The target is an XRE family transcriptional regulator from Shewanella.

Target sequence: MTISLLEIGQWIVDQRKKRGMTQLDLAEEVGVSPRTLSKIENGYDMKMSLFLAITEAVGADASEILALPNEAPKLTDDKVHEIEQHLQAIKQILRK

Starting binder: SPEEEDDNNPNWIAAEKLAEEAGALPEFDKYLIEAMKTDDPEPKREAYRKAKRAIAEKRRQQQ

Backbone model:
């Protein structure tokens, strides 16, 4: 499955709402302008460092986005890396 | 089509562009922040309508 930037944006919205945070709360927590957060929630690209800061601010683990299609059983670090490699290869084939 | 914008489905990205072109970013930012203080759809739609009106007013001043 390919996760789009729009789906990441919606996931961020869902996570901040679960935490009881407004958009303004999140923008202030991670240090971005209101305009920047609005764009991120609407599927714009962002640096990985900002994405990780957002996941920390909303109390989520960044790896949860990789598991959105299903709940995986408990995984070791080695299995996580192997699965990630296969997903990246599949994403390249589907993207061309 | 430019005339099919739906106020019930705000498009803040498009409105920001129009605000920049009109020199209305301070007014736009005011209403974006107002909208961002709540997750209730109706106050967000009202803030969006205010932003659009402020942009239109600023454009008229440029004629």
């Amino acid at each position: 499955m390919t996760i789009s930037l729009l789906e990441i944006g919606q996931w961020i919205v869902d996570q901040r709402k679960k935490r009881g945070m407004t958009q303004l709360d999140l923008a202030e927590e991670v240090g971005v302008s209101p305009r920047t957060l609005s764009k991120i929630e609407n599927g714009y690209d962002m640096k990985m460092s900002l994405f990780l800061a957002i996941t920390e601010a909303v109390g989520a683990d960044a790896s949860e986005i990789l598991a959105l299609p299903n709940e995986a059983p408990k995984l070791t670090d080695d299995k996580v890396h192997e699965i990630e490699q296969h997903l990246q290869a599949i994403k390249q084939i589907l993207r061309k | 089509s430019p005339e099919e914008e739906d106020d019930n489905n705000p498009n803040w990205i498009a409105a920001e562009k129009l605000a920049e072109e009109a020199g209305a970013l301070p007014e736009f930012d005011k209403y974006l922040i107002e909208a961002m203080k709540t997750d209730d759809p109706e106050p967000k739609r009202e803030a969006y309508r205010k932003a659009k009106r402020a942009i239109a007013e600023k454009r008229r001043q440029q004629q």

All structures and binding outcomes described here were computed, not measured.

## Trial 1: D29L/L32I/I33T

The starting binder served as the first reference, the design to beat. D29L/L32I/I33T altered its helix 2, where D29 formed a salt bridge with target R35, L32 lay against target P34 and R35, and I33 touched P34. Predicted affinity fell sharply, and no reliable complex emerged. Losing a charge pair while reshaping the adjacent packing may have been too disruptive.

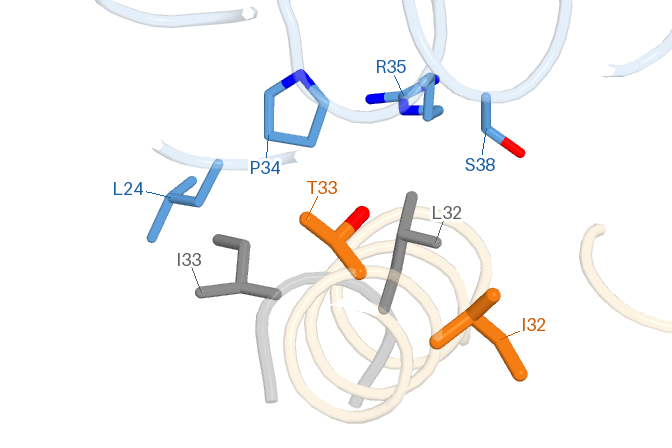
L32I and I33T on the reference pose near target P34 and R35, with old side chains gray, new ones orange and target residues blue. Only one of the repeated predictions is pictured each time, with dashes for its possible hydrogen bonds; the text goes by what most predictions agree on, which may be fewer bonds.

## Trial 2: E16D/A35S/D39N

Before E16D/A35S/D39N, binder E16 in helix 1 paired with target R35 and K39, and A35 in helix 2 grazed target Q23. Loop residue D39 paired with target R16 and touched K17. Modelled engagement strengthened, and this variant became the reference.

D16 kept only the R35 salt bridge, and S35 still grazed Q23. N39 stayed against K17 and hydrogen-bonded to target R16 and the M21 backbone. Unlike a carboxylate, its amide can donate hydrogen bonds, which may have helped, although no edit was tested alone.

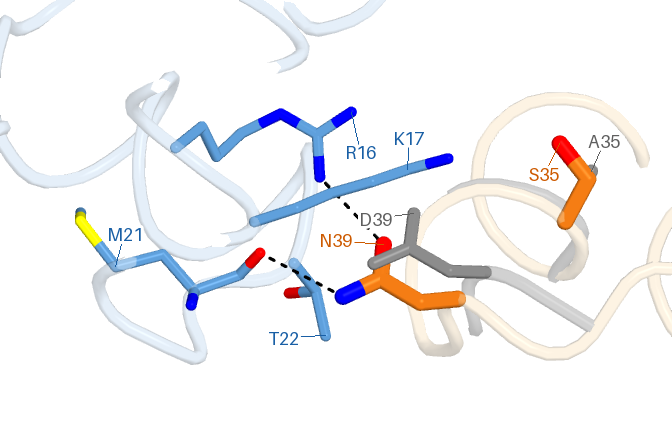
D39N and A35S with target R16, K17, M21 and T22.

## Trial 3: D16W/D29P/L32W

D16W/D29P/L32W replaced both aspartates paired with target R35, along with the leucine lying against R35 and S38. Given these edits, the model expected much weaker binding and could not place the binder reliably. Lost charges, bulky indoles and a proline within helix 2 were all plausible causes.

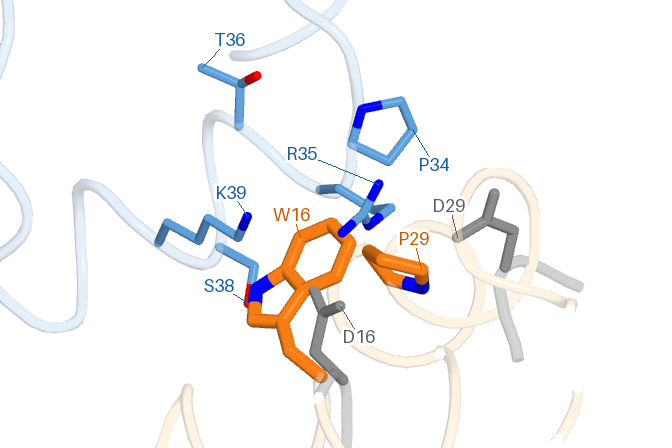
D16W and D29P on the reference pose near target P34, R35 and K39.

## Trial 4: D16E/K44Y

D16E/K44Y lengthened an acid paired with target R35 and replaced the helix 3 lysine that hydrogen-bonded to target Q23. With both included, the binder was predicted to fall far short of the reference. It docked differently, with E16 on target M1 and Y44 on target M48. Because the starting binder had accommodated E16, suspicion fell mainly on the tyrosine.

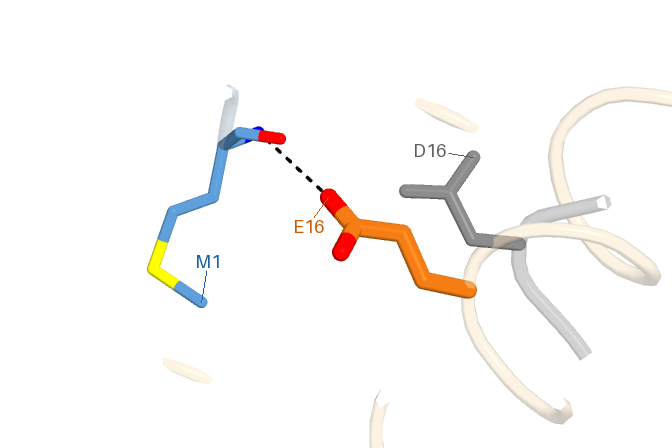
D16E beside target M1, with the old binder overlaid on the new pose.

## Trial 5: E20Q/L25K/L32P

E20Q/L25K/L32P changed a glutamate with no lasting target contact and two helix 2 leucines resting against target R35. Computed affinity dropped steeply, leaving no dependable structure. Proline probably distorted the helix, and lysine may have repelled the arginine.

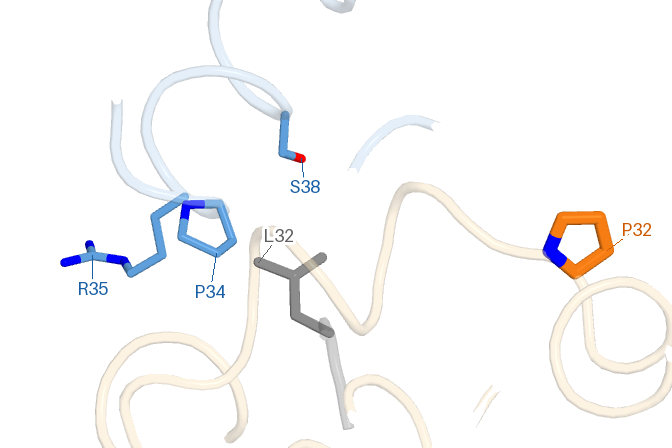
L32P on the reference pose near target P34, R35 and S38.

## Trial 6: S35D/K44L

S35D/K44L altered two binder neighbours of target Q23: the serine that brushed it and the lysine that hydrogen-bonded to it. Predicted engagement faded greatly, and the binder's placement became uncertain. Leucine's side chain cannot supply that hydrogen bond, and aspartate may have been costly to shield from water.

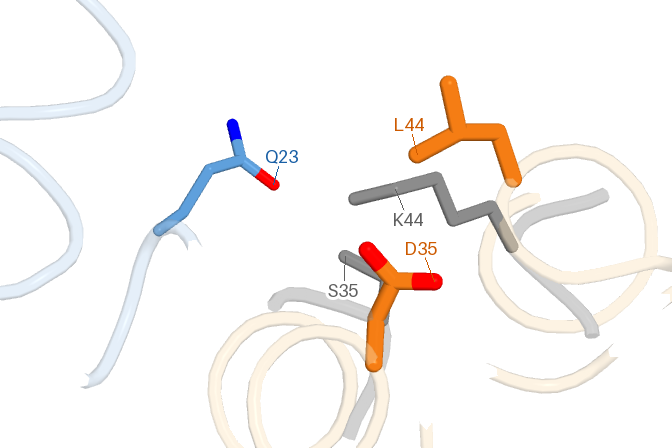
K44L and S35D on the reference pose near target Q23.

## Trial 7: D16S/L32Y

D16S/L32Y removed a charge facing target R35 and enlarged the residue contacting R35 and S38. The model expected greatly diminished binding. S16 hydrogen-bonded to R35, while Y32 kept the leucine's contacts and added a hydrogen bond to S38. These bonds apparently could not offset the lost salt bridge and reduced packing by binder D29 and M36.

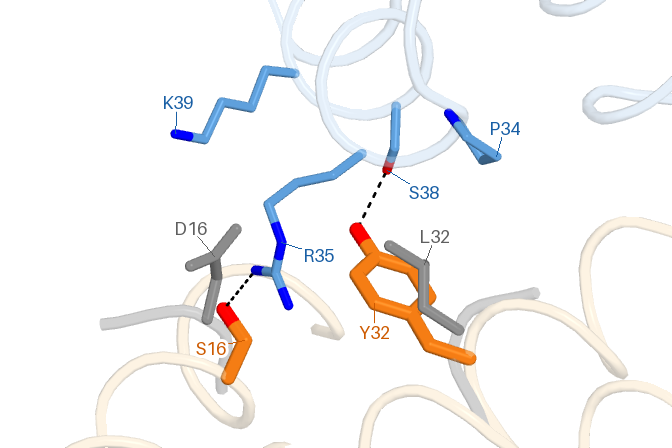
L32Y and D16S with target P34, R35, S38 and K39.

## Trial 8: P10N/I33K

P10N/I33K replaced a helix 1 proline lacking steady target contact and the isoleucine touching target P34. The variant was predicted to outbind the reference and took its place.

N10 also made no steady contact, whereas K33 lay against target L24. Binder F28, L32 and M36 gained packing on target R35, P34 and S38, respectively, although D29 lost its salt bridge and M36 its contact with target L37. Lysine's long methylene chain may have suited L24, or removing proline may have relaxed helix 1.

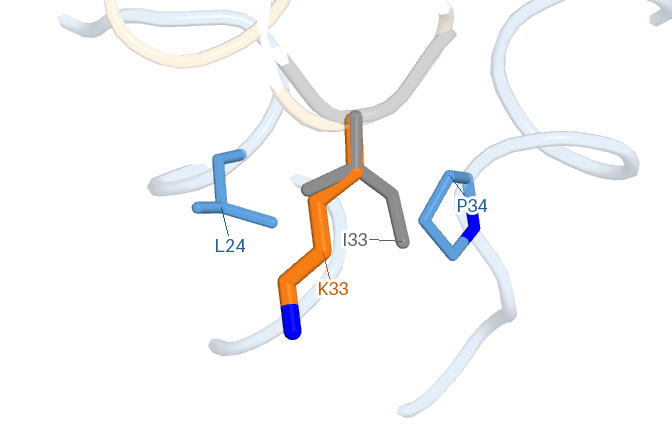
I33K with target L24 and P34.

## Trial 9: T38K/N39Y

T38K/N39Y changed the binder loop, where T38 skimmed target T22 and N39 hydrogen-bonded to target R16 and M21. In silico, affinity declined severely, with no trustworthy docking. Tyrosine probably could not reproduce the compact amide's bonds, and lysine added positive charge near a basic patch.

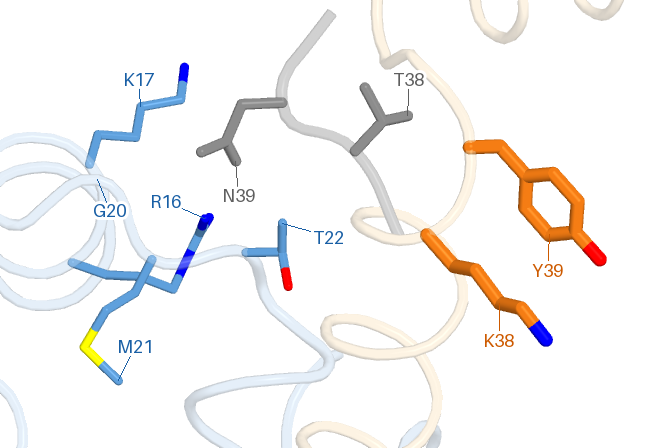
N39Y and T38K on the reference pose near target R16, M21 and T22.

## Trial 10: N9L/I13N/M36N

Of the residues changed by N9L/I13N/M36N, N9 had no stable contact, while I13 nestled against target K39, N42 and Y44. Binder M36 contacted target Q23, L24, P34 and S38, with backbone hydrogen bonds to T22 and L24. Modelled engagement weakened drastically, and no clear binding mode remained. Polar asparagines probably made poor substitutes for two hydrophobic anchors.

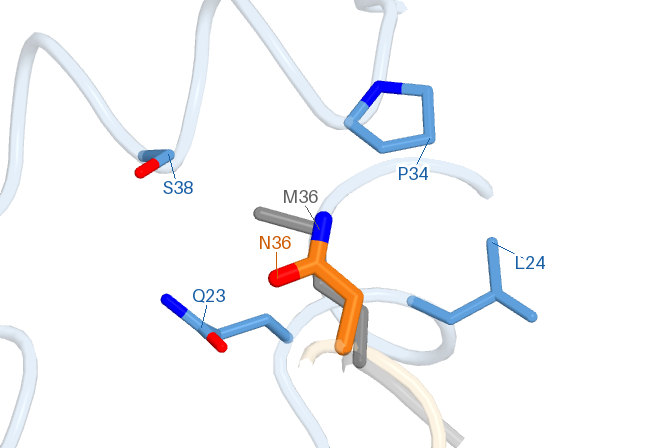
M36N with target Q23, L24, P34 and S38.

## Trial 11: D16Y/F28W/L32E

D16Y/F28W/L32E replaced the binder's salt-bridge partner for target R35 and two hydrophobic residues packed against that arginine. Much poorer binding was expected, and the model settled on no convincing complex. Larger rings may have crowded R35, while glutamate put charge where leucine had covered target P34.

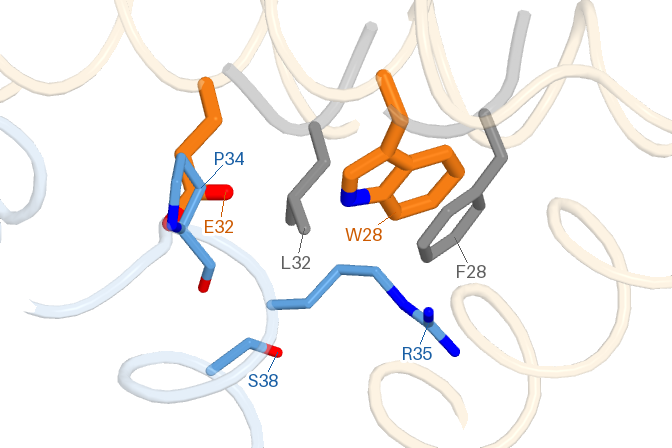
L32E and F28W on the reference pose near target P34, R35 and S38.

## Trial 12: D6G/K37M

D6G/K37M changed a helix 1 aspartate without steady contacts and a helix 2 lysine resting on target L24. The variant was predicted to track the reference closely and was not adopted. G6 made no lasting contact, and M37 only brushed target T22 and L24, suggesting that close packing at position 37 mattered little.

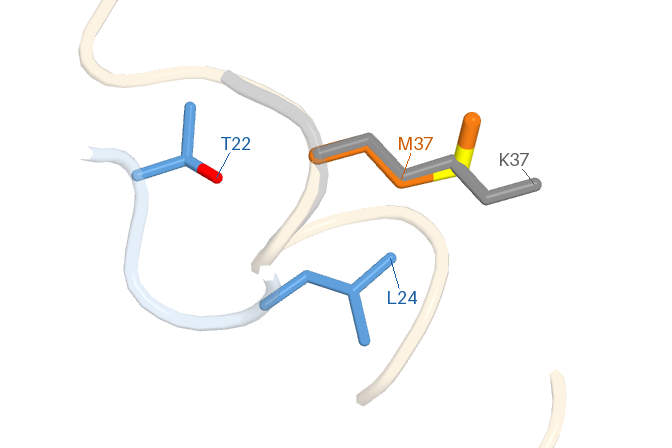
K37M with target T22 and L24.

## Trial 13: D6H/L32Q

D6H/L32Q altered the same peripheral aspartate and the leucine spanning target P34, R35 and S38. Computed affinity fell far below the reference. H6 grazed target N42, and Q32 retained only R35. Since position 6 had tolerated glycine, lost hydrophobic packing at position 32 seemed the likelier cause.

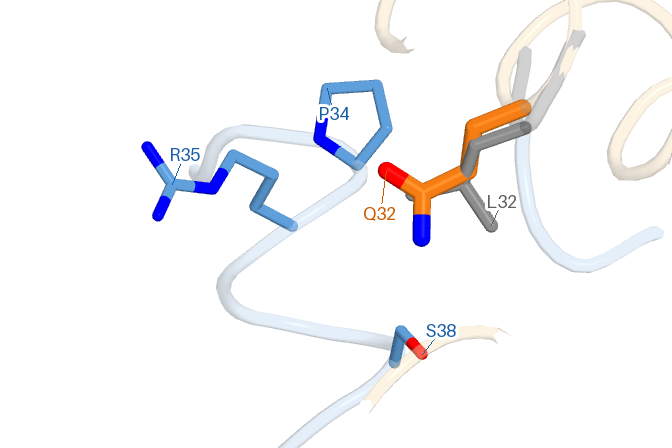
L32Q with target P34, R35 and S38.

## Trial 14: F28Q/K37E/K44L

F28Q/K37E/K44L replaced residues contacting target R35, L24 and Q23, respectively. Predicted engagement fell away sharply, and the binder could not be positioned with confidence. Losing both an aromatic surface and a hydrogen bond may explain this, although their shares could not be separated.

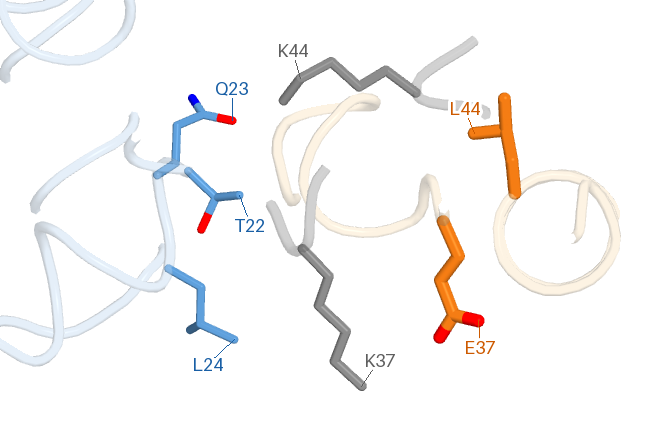
K44L and K37E on the reference pose near target T22, Q23 and L24.

## Trial 15: I13D/D16E/L32V

I13D/D16E/L32V changed the isoleucine against target K39, N42 and Y44, the acid paired with target R35, and the leucine over P34, R35 and S38. The model expected far weaker binding. E16 preserved the salt bridge, but D13 made only a hydrogen bond to Y44, and V32 scarcely reached R35. The loss of nonpolar contact at two sites was probably responsible.

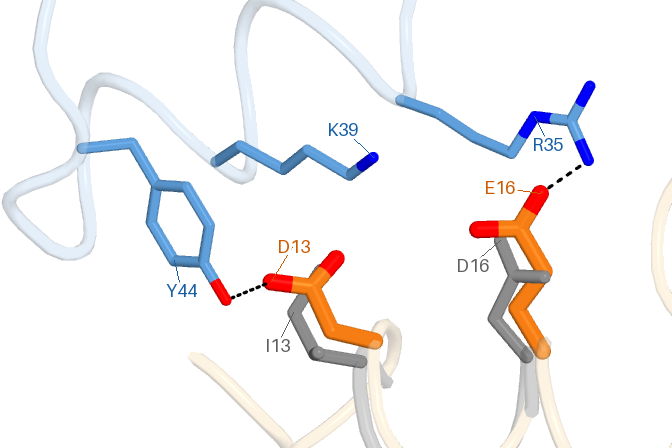
I13D and D16E near target R35, K39 and Y44, with the old binder overlaid on the new pose.

## Trial 16: K33T/N39D/K44R

Before K33T/N39D/K44R, binder K33 touched target L24, N39 hydrogen-bonded to target R16 and M21, and K44 to target Q23. With these edits, the binder was predicted to underperform the reference, plainly but not drastically. R44 kept its hydrogen bond, and T33 merely skimmed target L24 and P34. D39 formed a salt bridge with R16 but lost M21, again suggesting that the backbone bond was worth more than the charge.

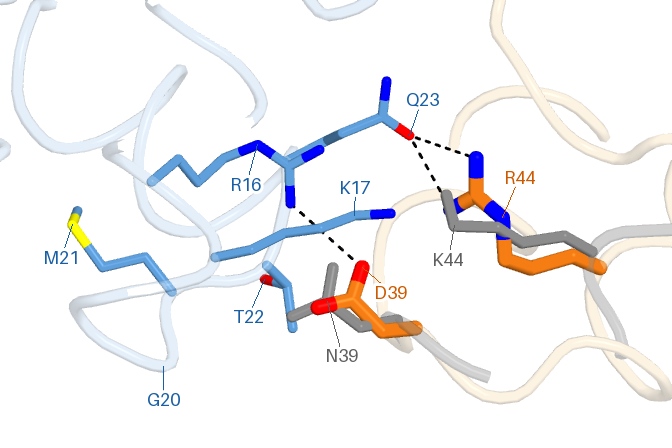
N39D and K44R with target R16, M21 and Q23.

## Trial 17: D6Y/I13L/L25F

D6Y/I13L/L25F changed the peripheral aspartate, the isoleucine against target K39, N42 and Y44, and a leucine against target R35. In silico, affinity declined steeply. Yet L13 and F25 kept the same partners, Y6 had no steady contact, and only binder D29's packing on R35 disappeared. The contacts did not explain so large a drop.

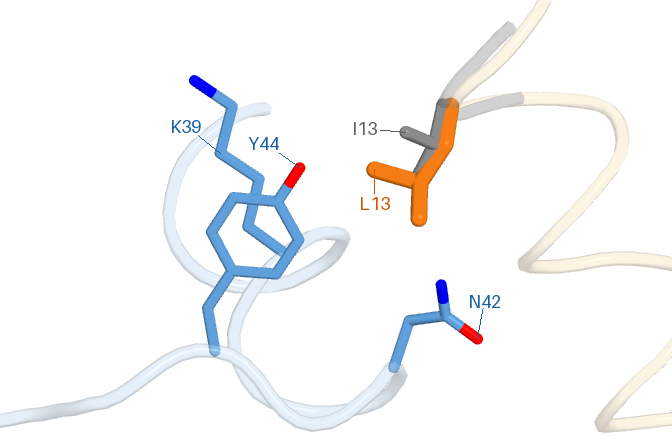
I13L near target K39, N42 and Y44, with the old binder overlaid on the new pose.

## Trial 18: I13L/L32V

I13L/L32V made conservative exchanges at the residues facing the target's Y44 and P34 patches. Modelled engagement weakened greatly, with no reliable arrangement of the two proteins. Both side chains remained hydrophobic, so branching or reach probably mattered at one or both sites.

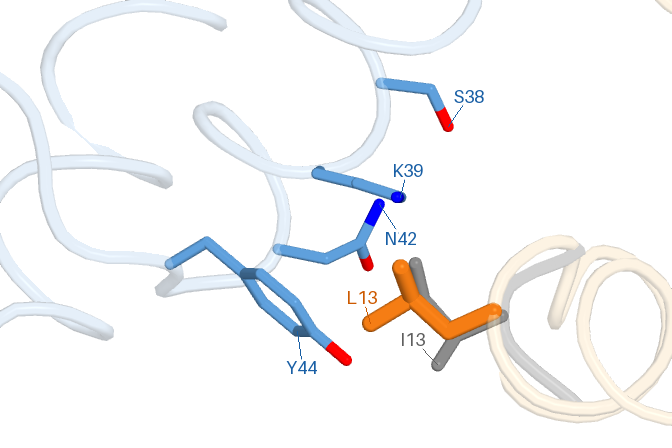
I13L with target S38, K39, N42 and Y44.

## Trial 19: E5F/D6Y/L32E

E5F/D6Y/L32E replaced two helix 1 acids lacking steady contacts and the leucine over target P34, R35 and S38. The model expected much weaker binding. F5 reached target V13 and E41, Y6 touched target L6, and E32 formed a salt bridge with R35. However, binder F28 and D29 stopped packing against R35, and M36 against target L24. The new contacts apparently could not compensate for disturbed central packing.

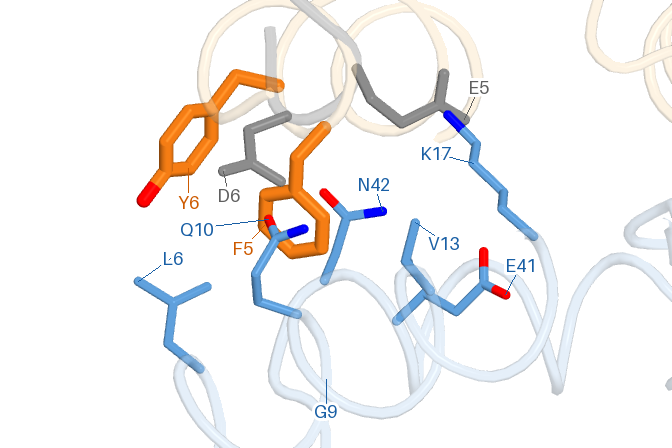
E5F and D6Y with target L6, V13 and E41.

## What the target wants from a binder

The best design by prediction was that of trial 8, carrying P10N/E16D/I33K/A35S/D39N relative to the start.

Final binder: SPEEEDDNNNNWIAADKLAEEAGALPEFDKYLKESMKTNDPEPKREAYRKAKRAIAEKRRQQQ

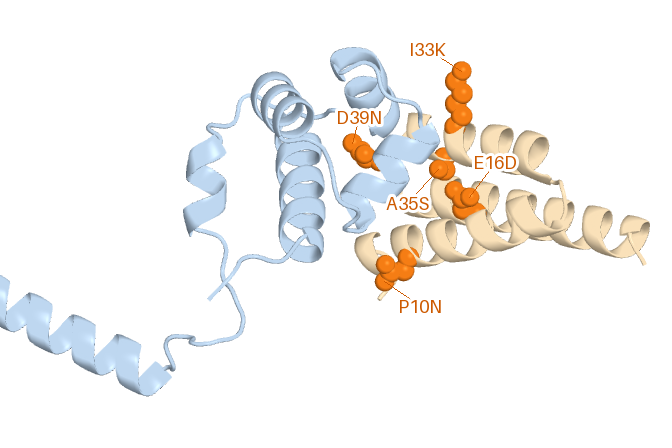
The final complex, with the target pale blue, the binder pale orange and side chains that differ from the start as orange spheres.

The predictions favored three closely fitted hydrophobic binder residues: I13 against target K39, N42 and Y44; L32 against P34, R35 and S38; and M36 against Q23, L24, P34 and S38. They also favored surrounding target R35 with an acid, binder D16, and with packing from L25, F28 and D29. Elsewhere, the preferred binder had an amide at position 39 for target R16 and the M21 backbone, a long hydrogen-bond donor at 44 for Q23, and lysine at 33 beside L24. Positions 6 and 37 appeared more forgiving.

The predictions argued against polar residues at the hydrophobic anchors, proline within helix 2, loss of the acid at 16, and leucine or tyrosine at 44. Every variant replacing I13 or L32 fared far worse, even with a similar side chain. Because edits always came in groups, these preferences for individual positions remain inferences.